Student: How does the starting antibody Fv sit on its target, a YCII-related domain-containing protein from Actinomycetes?

Target: MSKTAAMAVFVVTYSYTADAEHRSAVRPVHREWLGTLPNLLVSGPTDADGAVLVFEGASAAEVDATVDQDPFVTDGSIVAERRTVGWTVVGGSLKDAFPTA

Starting design: VH: EVQLQESGPSLVKPSQTLSLTCSVTGDSITFALRSWIRKFPGNKLEYMGYILGEKLTFYHPSLKSRISITRDTSKNQYYLQLNSVTTEDTATYYCASGIFNVWGAGTTVTVSS VL: DIVLTQSPATLSVTPGDSVSLSCRASQSVGRKLHWYQQKSHESPRLLIKYASQSESGIPSRFSGSGSGTDFTLSINSVETEDFGMYFCQQHRSRPYTFGGGTKLEIK

Tutor: All structures here, and all gains, losses and ties, are computed rather than measured. HC and LC mark the antibody's heavy and light chains, each numbered sequentially; unprefixed residues are the target's.

HC F31 rests on helical E32, W33 and T36, while HC L52 and HC L56 cover a hydrophobic patch around V26. HC L33 lies against T74 and D75, and HC Y50 hydrogen-bonds to D75. LC K32, LC H91 and LC Y96 bond to backbone around G76. Salt bridges join LC K49 to D68 and LC R94 to D19. This is our initial reference.

Student: What happens with HC L33W and HC I99P?

Tutor: The predicted effect is negative. The tryptophan in CDR-H1 adds contact with V26 and hydrogen bonds to P71 and T74, and the proline meets T74. But LC H91 stops packing on T74 and LC Y96 loses its G76 bond, perhaps crowded aside.

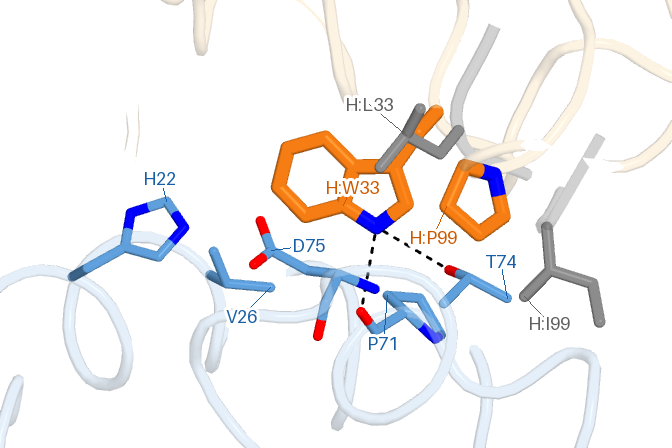
HC L33W and HC I99P near V26, P71, T74 and D75, with old side chains gray, new ones orange and target residues blue. Each close-up shows one of several predicted models, with close polar atoms joined by dashes; the description keeps to bonds found in a majority of the models.

Student: How about HC F100L, LC K32N and LC P95L?

Tutor: They are expected to help, and become the reference. The shorter asparagine gives up lysine's backbone bonds to G76 and V79, while neither leucine steadily touches the target. LC R92 now bonds to G76, and LC Y96 shifts from G76 to the T74 and D75 backbone. That rearrangement may be the benefit, though no mutation is isolated.

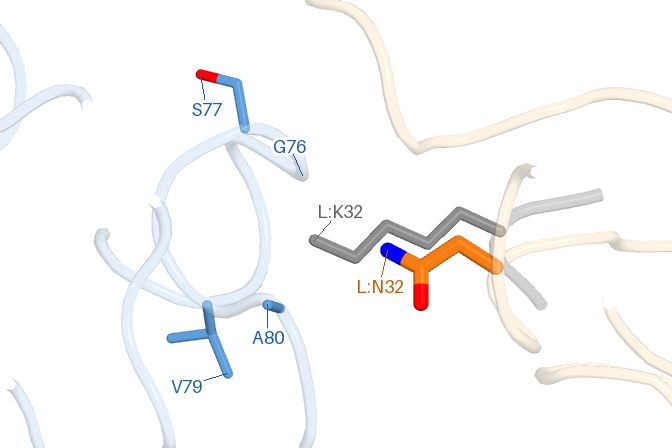
LC K32N beside G76, S77, V79 and A80.

Student: And HC Y50K with LC H91F?

Tutor: The predicted effect is strongly negative. Lysine makes a salt bridge with D75, but phenylalanine cannot keep histidine's hydrogen bond to the T74 backbone. The LC K49 bridge to D68 also disappears.

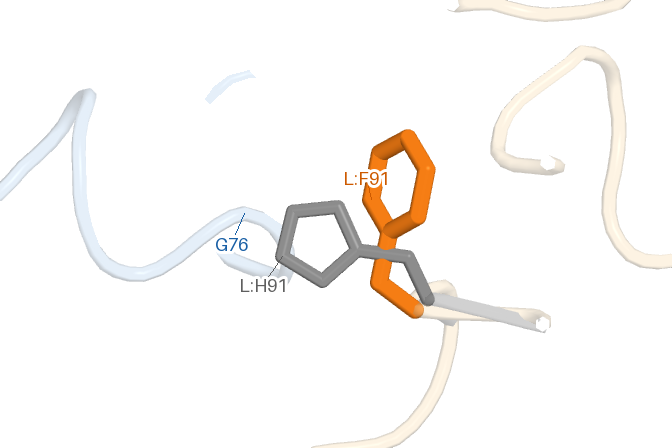
LC H91F near G76, with the old binder overlaid on the new pose.

Student: What about LC Y50H, LC R92H and LC R94Y?

Tutor: Expect them to hurt badly. No reliable binding arrangement emerges, so the new contacts are unknown. LC Y50 only grazed the target, but the CDR-L3 arginines supplied backbone bonds to G76, V79 and A80 and the D19 bridge, making them likelier losses.

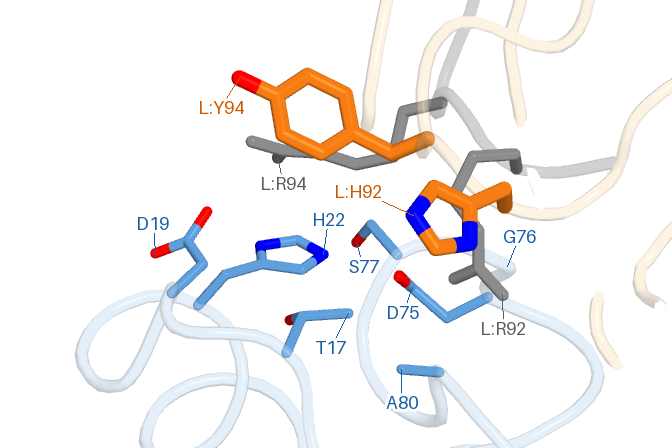
LC R94Y and LC R92H near D19, H22, G76 and A80.

Student: Suppose we combine HC L33F, LC R94P and LC Y96F?

Tutor: The predicted effect is very negative, and the placement is again uncertain. Proline lacks the charge for D19, and phenylalanine lacks LC Y96's hydrogen-bonding hydroxyl. The ring replacing HC L33 might also crowd T74.

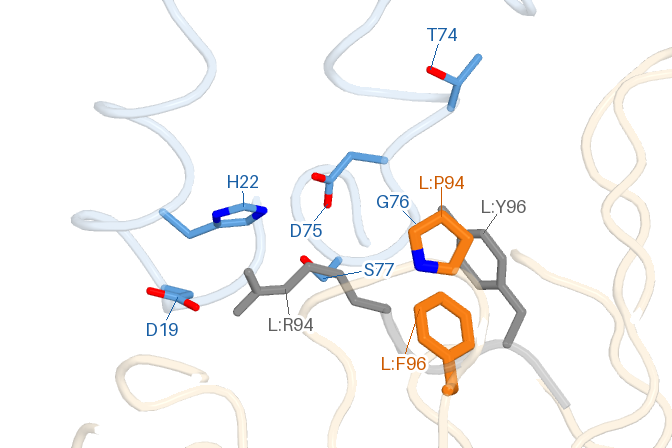
LC R94P and LC Y96F near D19, H22, T74 and D75.

Student: How do HC F31R and LC H91Y fare?

Tutor: They are expected to hurt greatly. Arginine abandons the helix surface around W33. Tyrosine still touches G76 but loses the T74 bond, suggesting that a longer polar ring fits poorly there.

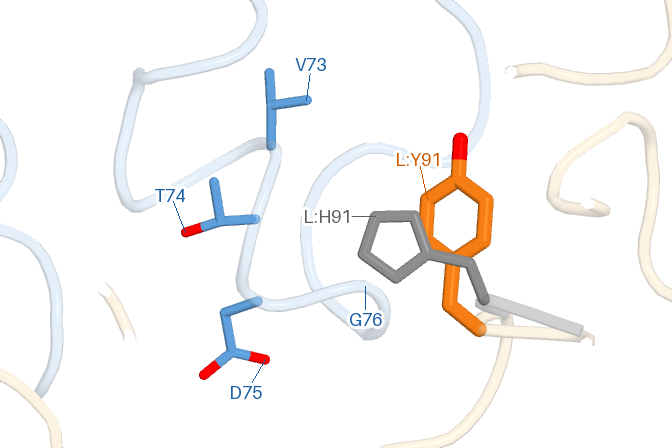
LC H91Y beside V73, T74, D75 and G76.

Student: What of HC L33I, LC Y50R and LC R92Q?

Tutor: A large negative effect is predicted, without a dependable model of the complex. Glutamine may not reproduce arginine's backbone bonds around V79, but the other mutations, near T74 and R82, could also contribute.

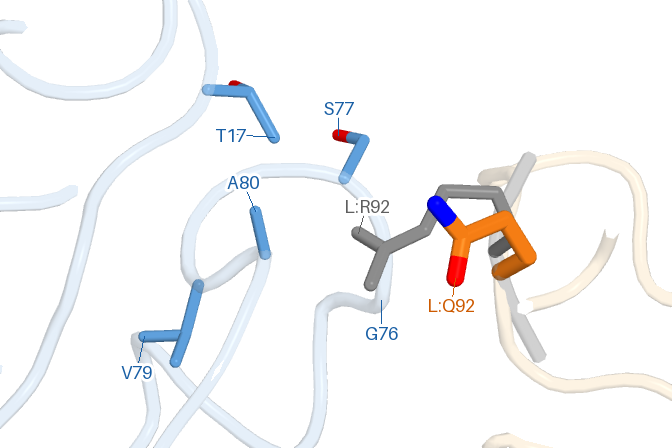
LC R92Q near G76, V79 and A80.

Student: And HC F31P with LC R94I?

Tutor: That pair should hurt considerably. Proline keeps contact with E32 and W33, trading T36 for V29. Isoleucine forfeits both the D19 bridge and a hydrogen bond to H22, suggesting this polar corner suits a long, charged side chain.

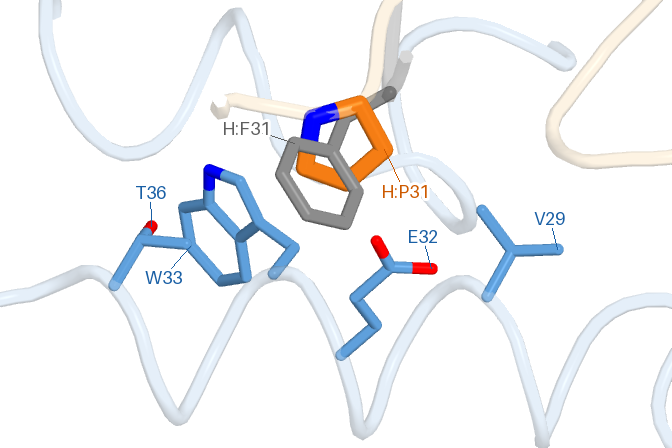
HC F31P against V29, E32, W33 and T36.

Student: What do HC T30P and HC N101S do?

Tutor: Their predicted effect is positive, so the reference takes both. Proline just brushes E32, and serine, like the asparagine before it, makes no lasting contact. HC F31 gains P71, although HC L56 leaves A25 and LC R92 loses its G76 bond. Proline may steady CDR-H1, but that is inference.

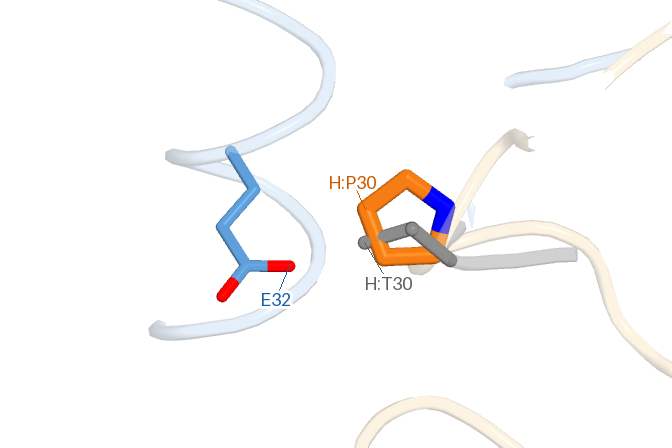
HC T30P beside E32.

Student: How about HC F31A, HC L33T and LC Y96Q?

Tutor: The predicted effect is roughly neutral, and the reference stays. Alanine retains only W33, and glutamine drops the backbone bonds to T74 and D75. Threonine's new hydrogen bond to T74, plus extra heavy-chain packing on D75 and D68, may compensate. Neither aromatic ring appears indispensable.

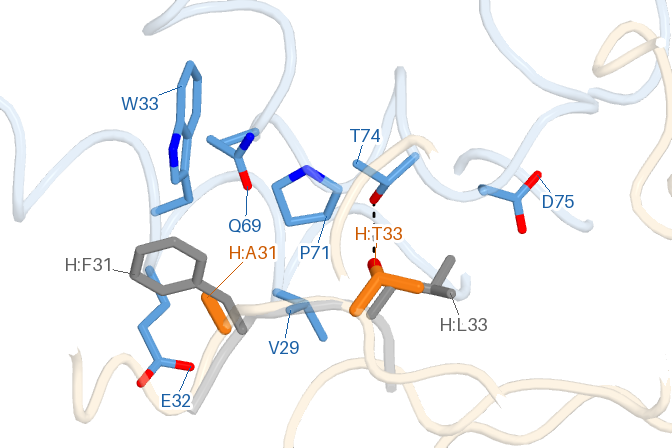
HC F31A and HC L33T near W33, P71, T74 and D75.

Student: What comes of HC Y50F, HC G53S and HC I99F?

Tutor: They are expected to hurt substantially. Without its hydroxyl, HC position 50 cannot hydrogen-bond to D75. Serine makes no steady contact. The ring in CDR-H3 reaches V73 as well as T74, but HC F31 loses P71.

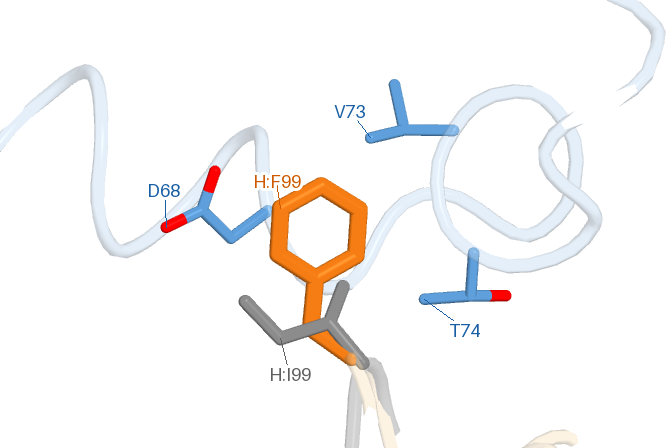
HC I99F near D68, V73 and T74.

Student: And HC G53S with LC E55L?

Tutor: This pairing is expected to help, and is carried forward. Serine skims V29 as glycine did, LC position 55 stays off the target, and HC L56 regains A25. These contacts explain little, but serine now seems an unlikely culprit in the previous variant.

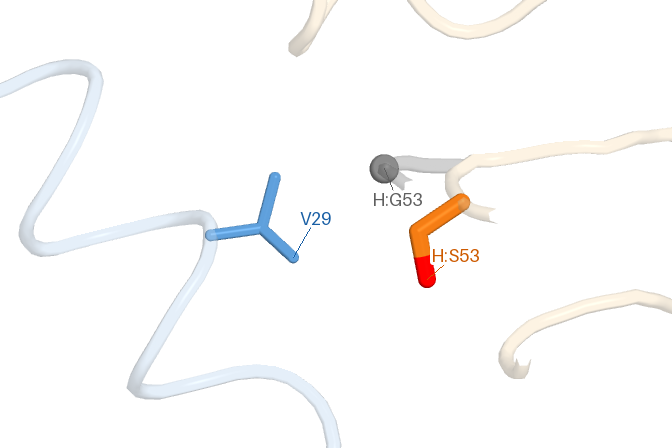
HC G53S beside V29.

Student: What about HC L33N and HC I99Q?

Tutor: The predicted effect is sharply negative. Both amides still meet T74, and glutamine adds a bond to the V73 backbone, but LC H91 loses its hold on T74. New polar contacts apparently cannot make up for disturbing this cluster.

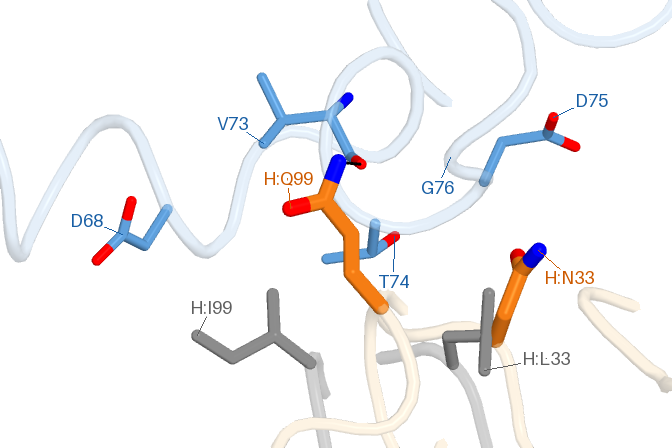
HC I99Q and HC L33N around V73, T74 and D75.

Student: How does HC F31I with LC Y50L do?

Tutor: It is expected to hurt a great deal. Isoleucine keeps E32 and W33 but misses T36 and P71. Leucine settles against R82, which tyrosine only grazed, and the LC R94 bridge to D19 breaks. Since alanine was tolerated at HC position 31 in another combination, lost bulk alone is an incomplete explanation.

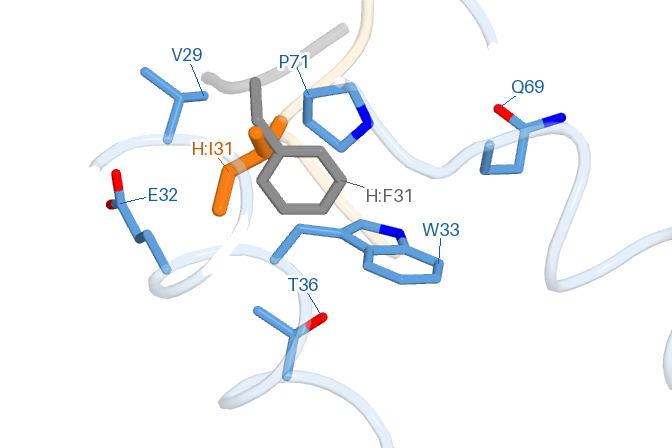
HC F31I near E32, W33, T36 and P71.

Student: And HC L52I with LC R94N?

Tutor: The prediction is strongly negative. Isoleucine, branching closer to the backbone, loses leucine's fit against V26 and P71. Asparagine, short and uncharged, gives up the D19 bridge and H22 bond, and LC Y96 also lets go of D75.

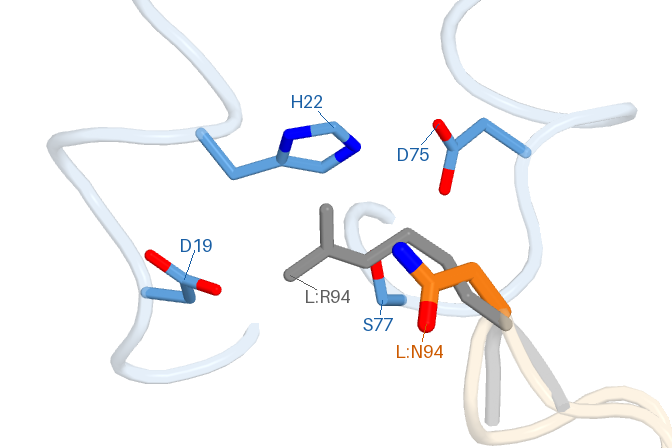
LC R94N near D19, H22, D75 and S77.

Student: What about HC F31L, LC K49H and LC R92Y?

Tutor: Their predicted effect is heavily negative. Leucine trades T36 and P71 for V29, and histidine loses the D68 bridge. Tyrosine adds T17 to the A80 contact, but the LC R94 bridge and LC H91 bond to T74 both vanish, probably outweighing that gain.

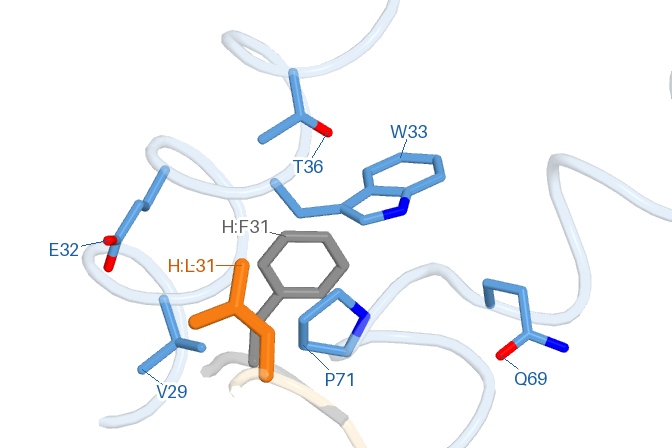
HC F31L near V29, E32, W33, T36 and P71.

Student: Which design is best overall?

Tutor: The one carrying HC T30P, HC G53S, HC F100L, HC N101S, LC K32N, LC E55L and LC P95L. It is predicted to be far better than the start, with a confidently modelled interface.

Final design: VH: EVQLQESGPSLVKPSQTLSLTCSVTGDSIPFALRSWIRKFPGNKLEYMGYILSEKLTFYHPSLKSRISITRDTSKNQYYLQLNSVTTEDTATYYCASGILSVWGAGTTVTVSS VL: DIVLTQSPATLSVTPGDSVSLSCRASQSVGRNLHWYQQKSHESPRLLIKYASQSLSGIPSRFSGSGSGTDFTLSINSVETEDFGMYFCQQHRSRLYTFGGGTKLEIK

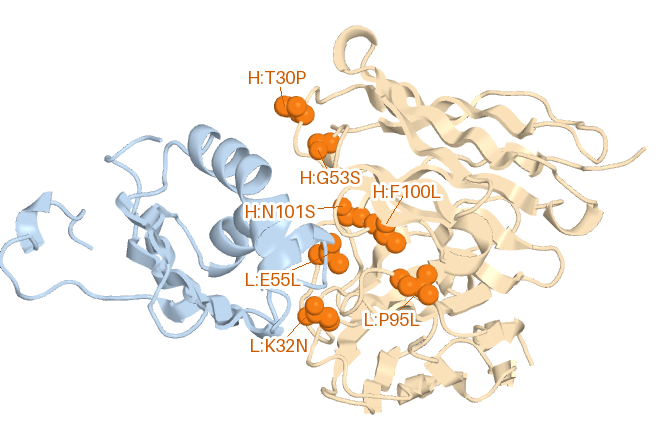
The final complex, with the target pale blue, the binder pale orange and changed side chains as orange spheres.

Student: So what does this target want from a binder?

Tutor: The predictions favor hydrogen-bond partners around T74 and D75, especially LC H91 and HC Y50, supported by LC Y96. They favor long positive side chains at LC R94 and LC K49, facing D19 and D68, and keeping LC R92 beside A80. Hydrophobic HC L52 and HC L56 suit the V26 patch, and HC L33 and HC I99 suit T74. HC F31 covers the W33 surface, though alanine there with threonine at HC 33 and glutamine at LC 96 comes out even.

Avoid combinations that break the salt bridges, crowd T74 or dislodge LC H91. The predicted gains come from mutations at the margins or away from the target, always in groups, so individual contributions remain uncertain.